Minibinder mutations against a TP901-1 family phage major tail protein

A phenylalanine on a strand, just past a short polar loop, is the landmark of this site on a Bacillaceae phage major tail protein of the TP901-1 family. The binder is a 63-residue minibinder with two helices. All structures here are computed, and every verdict on binding comes from a prediction of the interface, with nothing measured.

Target sequence, possibly one domain of the protein: MIEYKGEEILFVVAIPGETSGETLHRPFNQTAGSTNISADSIDLDTKDKSGSDYAKITEEVSLEGVISEGDPFITYIKKAIRAKEFVKIYEVDTRTKKAEWGMYMISSFERSFGTSDFATYSLSGTLNGEVTEETLTTIPEGAQ

Starting binder: SSLLRILIALIEESMRELDEQMAKVREERENSGDTEEYDRALRRLEKAQRFNQNALRNLQRGQ

A model of the two together, with the target as the first chain:
């Protein structure tokens, strides 16, 4: 198994344009990040069978990082939460150049203000639906 | 790929923004009687910048 350092997984948010269809991609400027995959269980208690099975699968992301005043990331995340919209987040393994992306419900977004224009954030999100895998080394088909 | 080029450009932009933030914090620190909060801010900004530097290095390796 290849040993990973935490600094090798990059998270990026896709911010949709208001009027054009263009998407603004922003790195989270993270200082920490983690993901978790867990499952609830269903009890299988019948006369012939006993045990557990998979019920709800939960995939979560937790990020901490730095933000500056005026960062479009702040405005977008607040808007998405208030509008109950999902946020597209990429998890990029920069060593293997493989990415996963999915739509996340942002369950919390906290900011801590200290000095000057500087602030920190803490963000948690829960995956809605499934992830899509992508390898960054692939040349788009139309570019032959 | 086009996504790879986009990611590299995005990281480079973030690194420039973080450099500007660190410069501002250092300037304000010089004018402050209590530097502890500024030192904490600089450590967090530097950590984010190291993260960006490592990500950029990994993505730019020809693999």
């Amino acid at each position: 198994m290849i040993e990973y350092k935490g600094e090798e997984i990059l998270f990026v948010v896709a911010i949709p344009g208001e009027t054009s269809g263009e998407t603004l991609h922003r790195p989270f400027n993270q200082t920490a990040g983690s993901t978790n995959i867990s499952a609830d269980s269903i009890d299988l208690d019948t006369k012939d069978k006993s045990g557990s099975d998979y019920a709800k699968i939960t995939e979560e992301v937790s990020l901490e990082g730095v933000i500056s005043e005026g960062d479009p990331f702040i405005t977008y995340i607040k808007k998405a939460i208030r509008a109950k919209e999902f946020v597209k987040i990429y998890e990029v393994d920069t060593r293997t150049k493989k990415a996963e992306w999915g739509m996340y419900m942002i369950s919390s977004f906290e900011r801590s203000f200290g000095t000057s224009d500087f602030a920190t954030y803490s963000l948690s999100g829960t995956l809605n639906g499934e992830v899509t895998e992508e390898t960054l080394t692939t040349i788009p088909e139309g570019a032959q | 790929s086009s996504l790879l080029r986009i990611l590299i450009a995005l990281i480079e932009e973030s690194m420039r923004e973080l450099d500007e933030q660190m410069a501002k914090v250092r300037e304000e620190r010089e004018n402050s009687g209590d530097t502890e909060e500024y030192d904490r801010a600089l450590r967090r900004l530097e950590k984010a910048q190291r993260f960006n530097q490592n990500a950029l290095r990994n993505l730019q390796r020809g693999q």

Each candidate is made from the running best and compared with it. Mutations are always in the binder.

The first candidate combines I11V and Q21E in helix 1, where Ile11 rests on target Leu10 and Gln21 on target Ser68. The pair is predicted to strengthen binding and becomes the running best. Val11 keeps the leucine contact, while Glu21 lies against target Phe118 and hydrogen bonds to the backbone of target Asp117, despite their like charges. Binder Leu18 also reaches Phe118. A closer fit here may explain the gain, but neither mutation is tested alone.

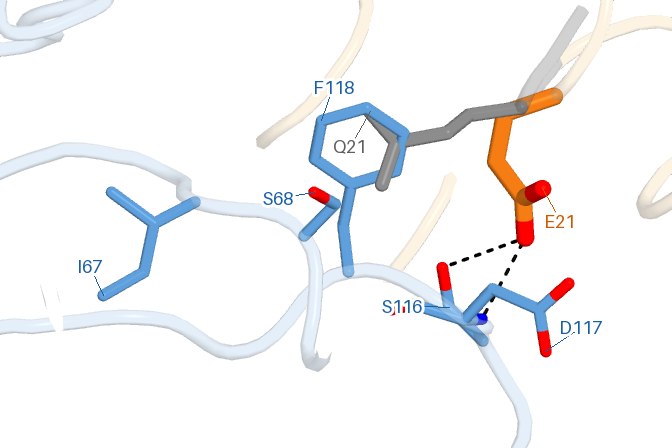
Q21E beside target Ser68, Ser116, Asp117 and Phe118, with the old side chain gray, the new one orange and target residues blue. Each close-up shows one of several predicted models, with close polar atoms joined by dashes; only those that persist from model to model count as bonds in the text.

Next come L4F and A55D. Leu4, in helix 1, contacts target Leu136, and Ala55, in helix 2, only grazes target Thr94. Together they are predicted to destabilize the complex severely, and no reliable binding pose emerges. A bulky ring or a poorly solvated carboxylate could be responsible, and this candidate cannot separate them.

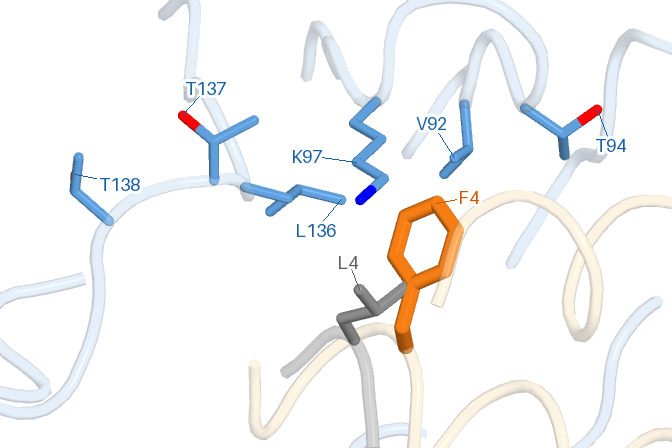
L4F with target Val92, Thr94, Lys97 and Leu136.

L3M and N52M replace a helix 1 leucine lying on target Tyr90 and Leu136 and a helix 2 asparagine that hydrogen bonds to target Asn29. Predicted binding is essentially unchanged, so the running best stays. Met3 keeps the same partners, and Met52 spreads over target Leu10, Pro27 and Asn29. Its nonpolar contact may compensate for the lost hydrogen bond.

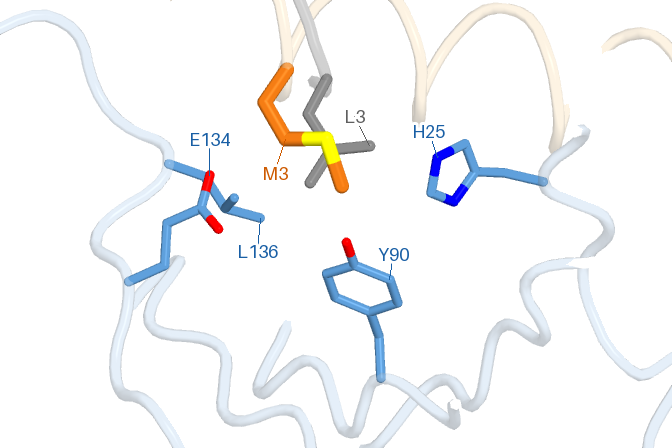
L3M among target His25, Tyr90, Glu134 and Leu136.

K24R alters the helix 1 lysine that forms a salt bridge with target Asp117. Affinity is expected to stay about level, and the mutation is not kept. Arg24 has no persistent contact with the target, which suggests that the bridge contributes little, as is common for ion pairs exposed to water.

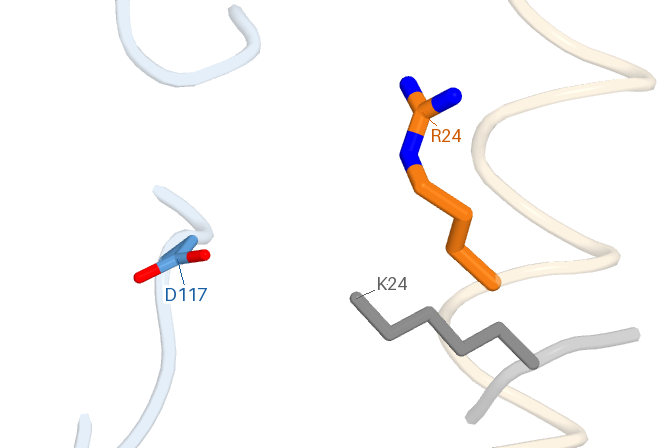
K24R near target Asp117.

In helix 1, L7P replaces a leucine that sits against target Val92. This is predicted to weaken binding drastically, leaving no dependable pose. Proline lacks the amide hydrogen needed for helical hydrogen bonding, so it probably distorts the helix as well as removing a hydrophobic contact.

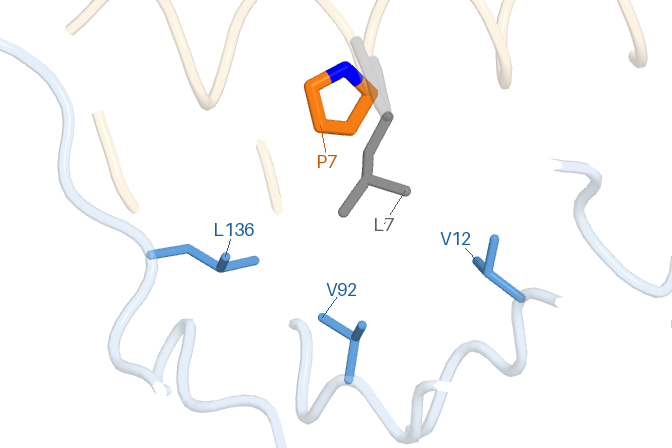
L7P overlaid on the earlier design's pose, with target Val12, Val92 and Leu136.

Asn58 in helix 2 hydrogen bonds to target Thr94 and lies against target Arg95. Changing it through N58D is expected to reduce affinity sharply. Asp58 still touches Thr94 but loses that hydrogen bond and places a negative charge near target Glu8. The shape hardly changes, so repulsion and the loss of an amide donor are the likely causes.

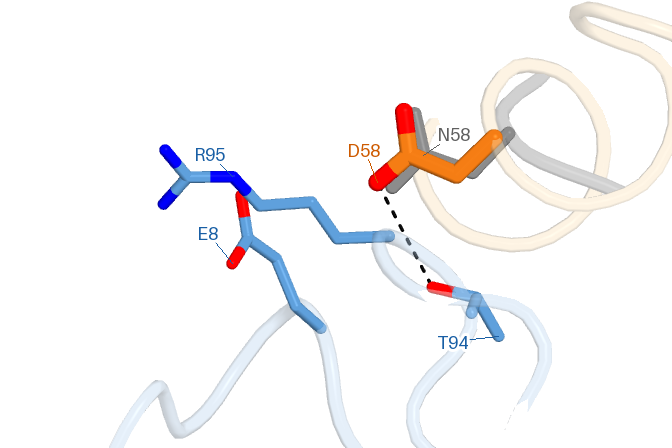
N58D with target Glu8, Thr94 and Arg95.

L10V shortens the helix 1 side chain that covers target His25 and Pro27. The mutation is predicted to boost binding and is carried forward in the new running best. Val10 retains both partners, while binder Ile6 now reaches His25 and binder Leu3 reaches target Trp101. The smaller residue may let this end of the helix settle closer to the target.

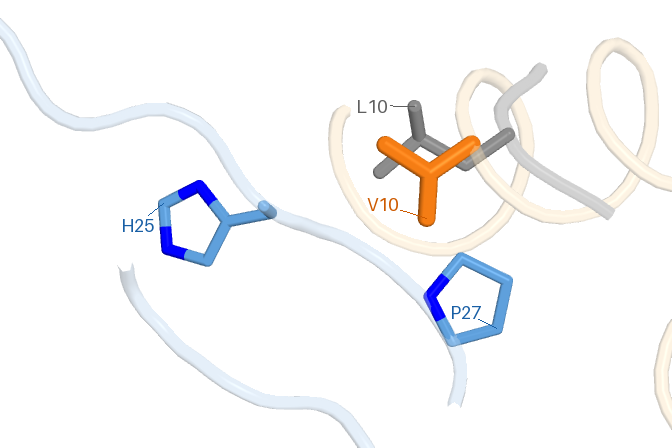
L10V against target His25 and Pro27.

E13Q removes the charge from a helix 1 glutamate that just brushes target Arg26. No real change in binding is predicted, and the running best stands. Gln13 makes no lasting target contact, consistent with a position at the margin of the interface.

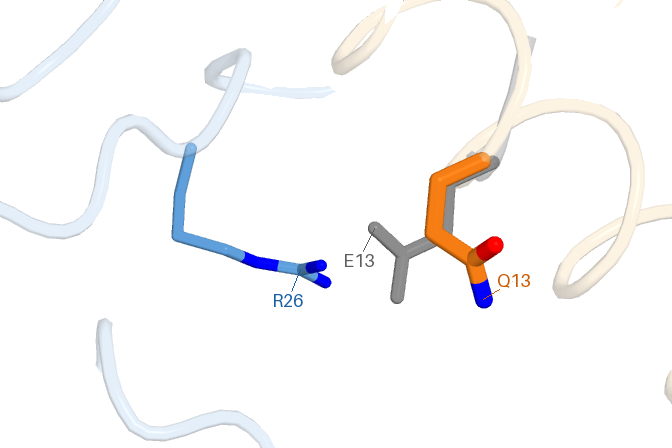
E13Q near target Arg26.

With N52D, the helix 2 asparagine hydrogen bonded to target Asn29 becomes an acid. The candidate is predicted to diminish binding. Asp52 forms a salt bridge with target Arg26, but binder Glu17 loses its own bridge to that arginine, and binder Ile6 and Val10 shift toward target Leu24. Since methionine is tolerated here alongside L3M, the trouble probably lies in the charge drawing Arg26 away more than in the missing hydrogen bond.

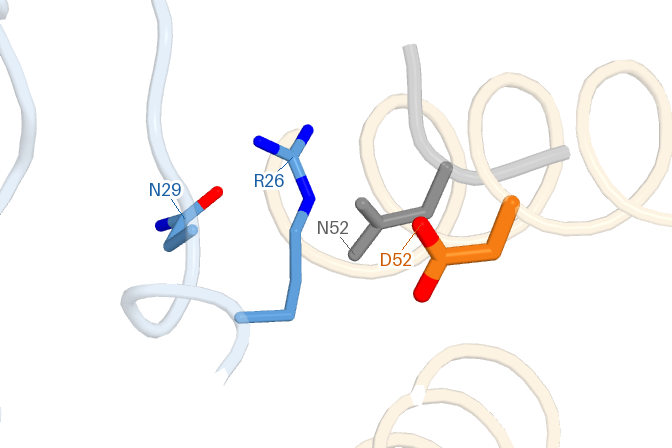
N52D with target Arg26 and Asn29.

Y38F and L59E both fall in helix 2. Tyr38 touches target Thr115, while Leu59 rests on target Thr94 and hydrogen bonds through its backbone to target Lys97. The combination is predicted to destabilize the complex greatly, and the model finds no convincing pose. Swapping a contacting leucine for a charge seems more disruptive than removing a hydroxyl, though neither change is isolated.

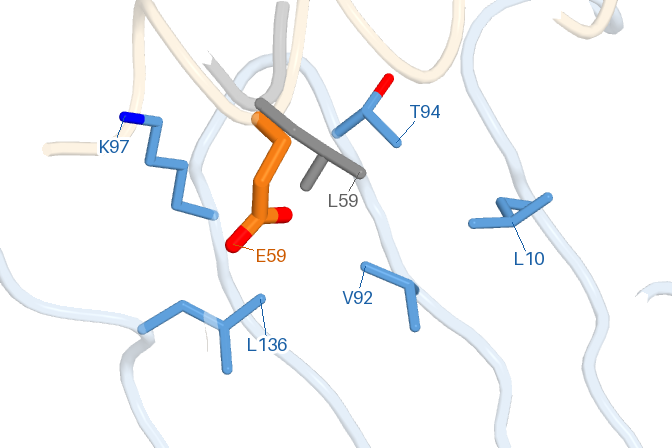
L59E superimposed on the earlier design's pose, with target Leu10, Val92, Thr94, Lys97 and Leu136.

Another helix 2 pair is E37D and F51W. Glu37 contacts target Thr115, and Phe51 lies over target Gly6, Glu7 and Gln30. Expected affinity is much the same, and neither mutation is adopted. Asp37 stays on Thr115, while Trp51 extends to target Thr31 and Ala32 and hydrogen bonds to the backbone of target Ile9. Losses elsewhere, including binder Leu3 on target Trp101, may offset these additions.

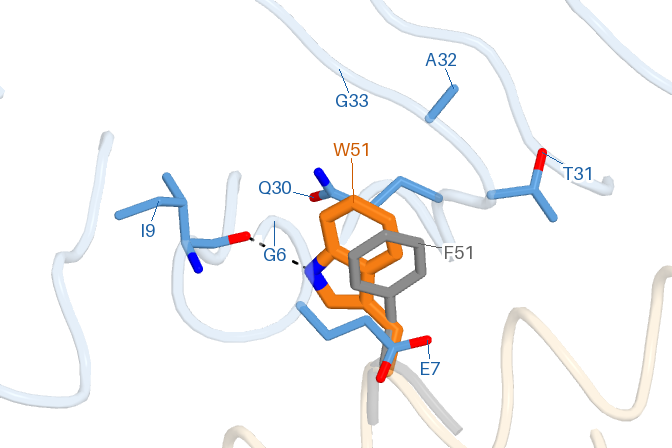
F51W with target Gly6, Glu7, Ile9, Gln30, Thr31 and Ala32.

A55I enlarges the helix 2 alanine that lightly touches target Leu10 and Thr94. It is predicted to weaken binding by a wide margin. Ile55 presses on target Glu7, Glu8, Ile9, Leu10 and Thr94, and binder Leu3 leaves target Trp101. The added contact probably reflects crowding in a space suited to a methyl group, which could also help explain the earlier candidate containing A55D.

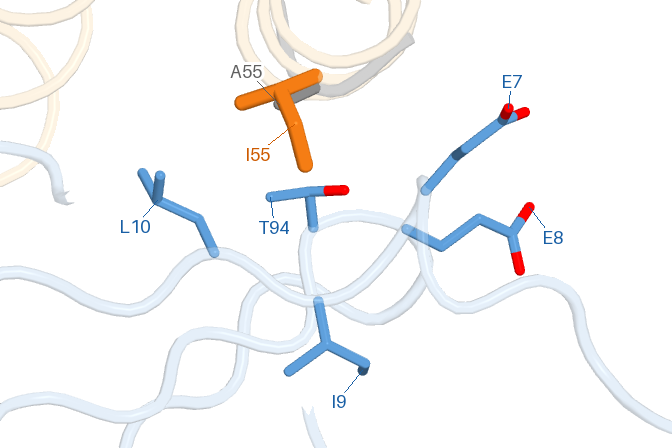
A55I among target Glu7, Glu8, Ile9, Leu10 and Thr94.

L4F returns, now with L18F. These helix 1 leucines contact target Leu136 and Phe118, respectively. The two mutations together are expected to reduce affinity. Phe4 keeps Leu136 and adds target Thr138, while Phe18 trades Phe118 for target Asn29 and Val66. Binder Glu21 also leaves Phe118, so the rings may disturb the fit around it. A pose survives with Phe4, which points to A55D in the earlier pairing, although the backgrounds differ.

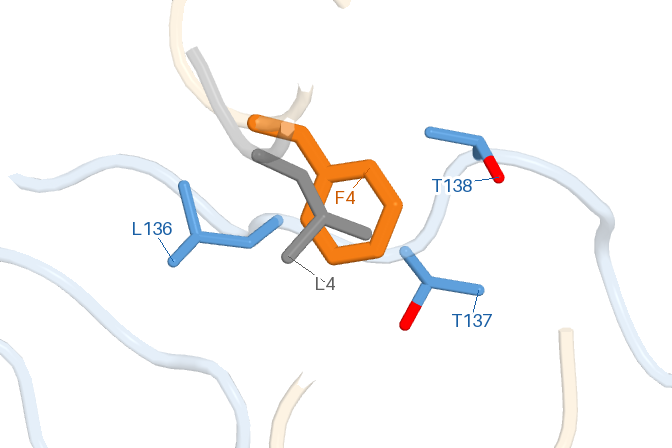
L4F beside target Leu136, Thr137 and Thr138.

I6Q puts a polar amide in place of the helix 1 isoleucine on target His25. Binding is predicted to weaken. Gln6 contacts target Leu24 instead, suggesting that a branched nonpolar side chain is the better cover for the histidine ring.

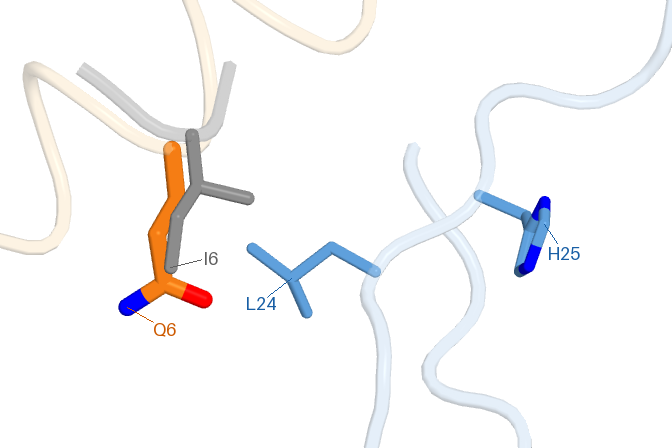
I6Q with target Leu24 and His25.

In the middle of helix 2, Leu45 nestles against target Val66 and Phe118. L45P is predicted to diminish binding steeply, and the binder has no trustworthy pose. The proline likely bends the helix and leaves this hydrophobic patch partly uncovered.

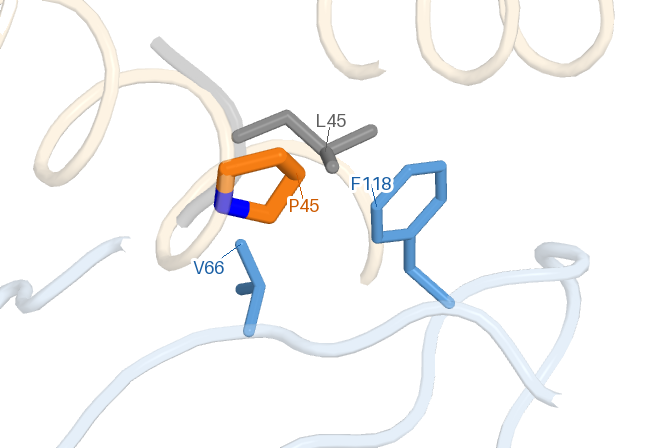
L45P placed on the earlier design's pose, with target Val66 and Phe118.

V10E introduces an acid where the helix 1 valine meets target His25 and Pro27. The change is predicted to destabilize the complex heavily, with no well-defined pose. Leucine and valine both fit here, so the likely cost is stripping water from a carboxylate on a surface that suits nonpolar contact.

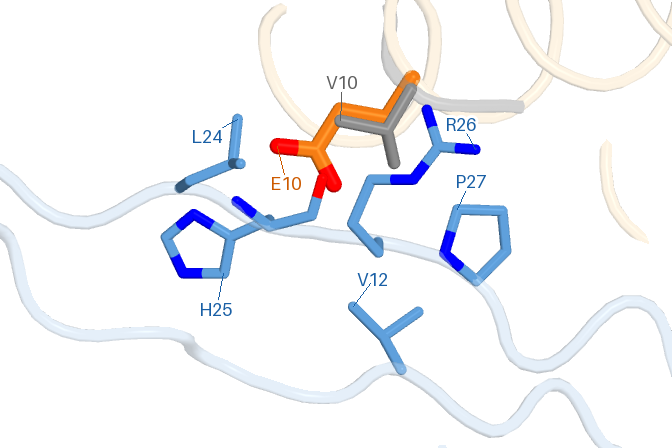
V10E overlaid on the earlier design's pose, with target Val12, Leu24, His25, Arg26 and Pro27.

The overall best carries L10V, I11V and Q21E. Its interface is modelled with confidence, and it is predicted to bind far more strongly than the starting design.

Final binder: SSLLRILIAVVEESMRELDEEMAKVREERENSGDTEEYDRALRRLEKAQRFNQNALRNLQRGQ

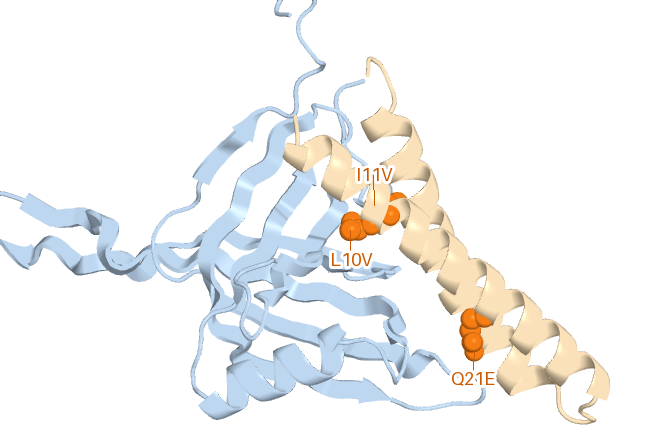
The whole final complex, with the target pale blue, the binder pale orange and side chains that differ from the start as orange spheres.

Against this target, the predictions favor an unbroken helix 1 with an aliphatic face: binder Leu3, Leu4 and Leu7 on the patch around target Val92, Trp101 and Leu136, Ile6 on target His25, and a compact valine at binder position 10 over target His25 and Pro27. Target Phe118 is covered by binder Leu18, Glu21 and Leu45, with Glu21 and Val11 supported only as a pair. In helix 2, the favored choices are a small residue at position 55, a neutral amide at 58 and, less certainly, leucine at 59, all near target Thr94. Binder position 52 does best uncharged, leaving target Arg26 to binder Glu17.

Binder positions 13 and 24 appear tolerant of conservative changes, as do 37 and 51 when changed together. The predictions argue against proline in either helix, acids at binder positions 10, 52 and 58, glutamine at 6, and extra bulk at 55, even where a mutation adds contacts or a salt bridge.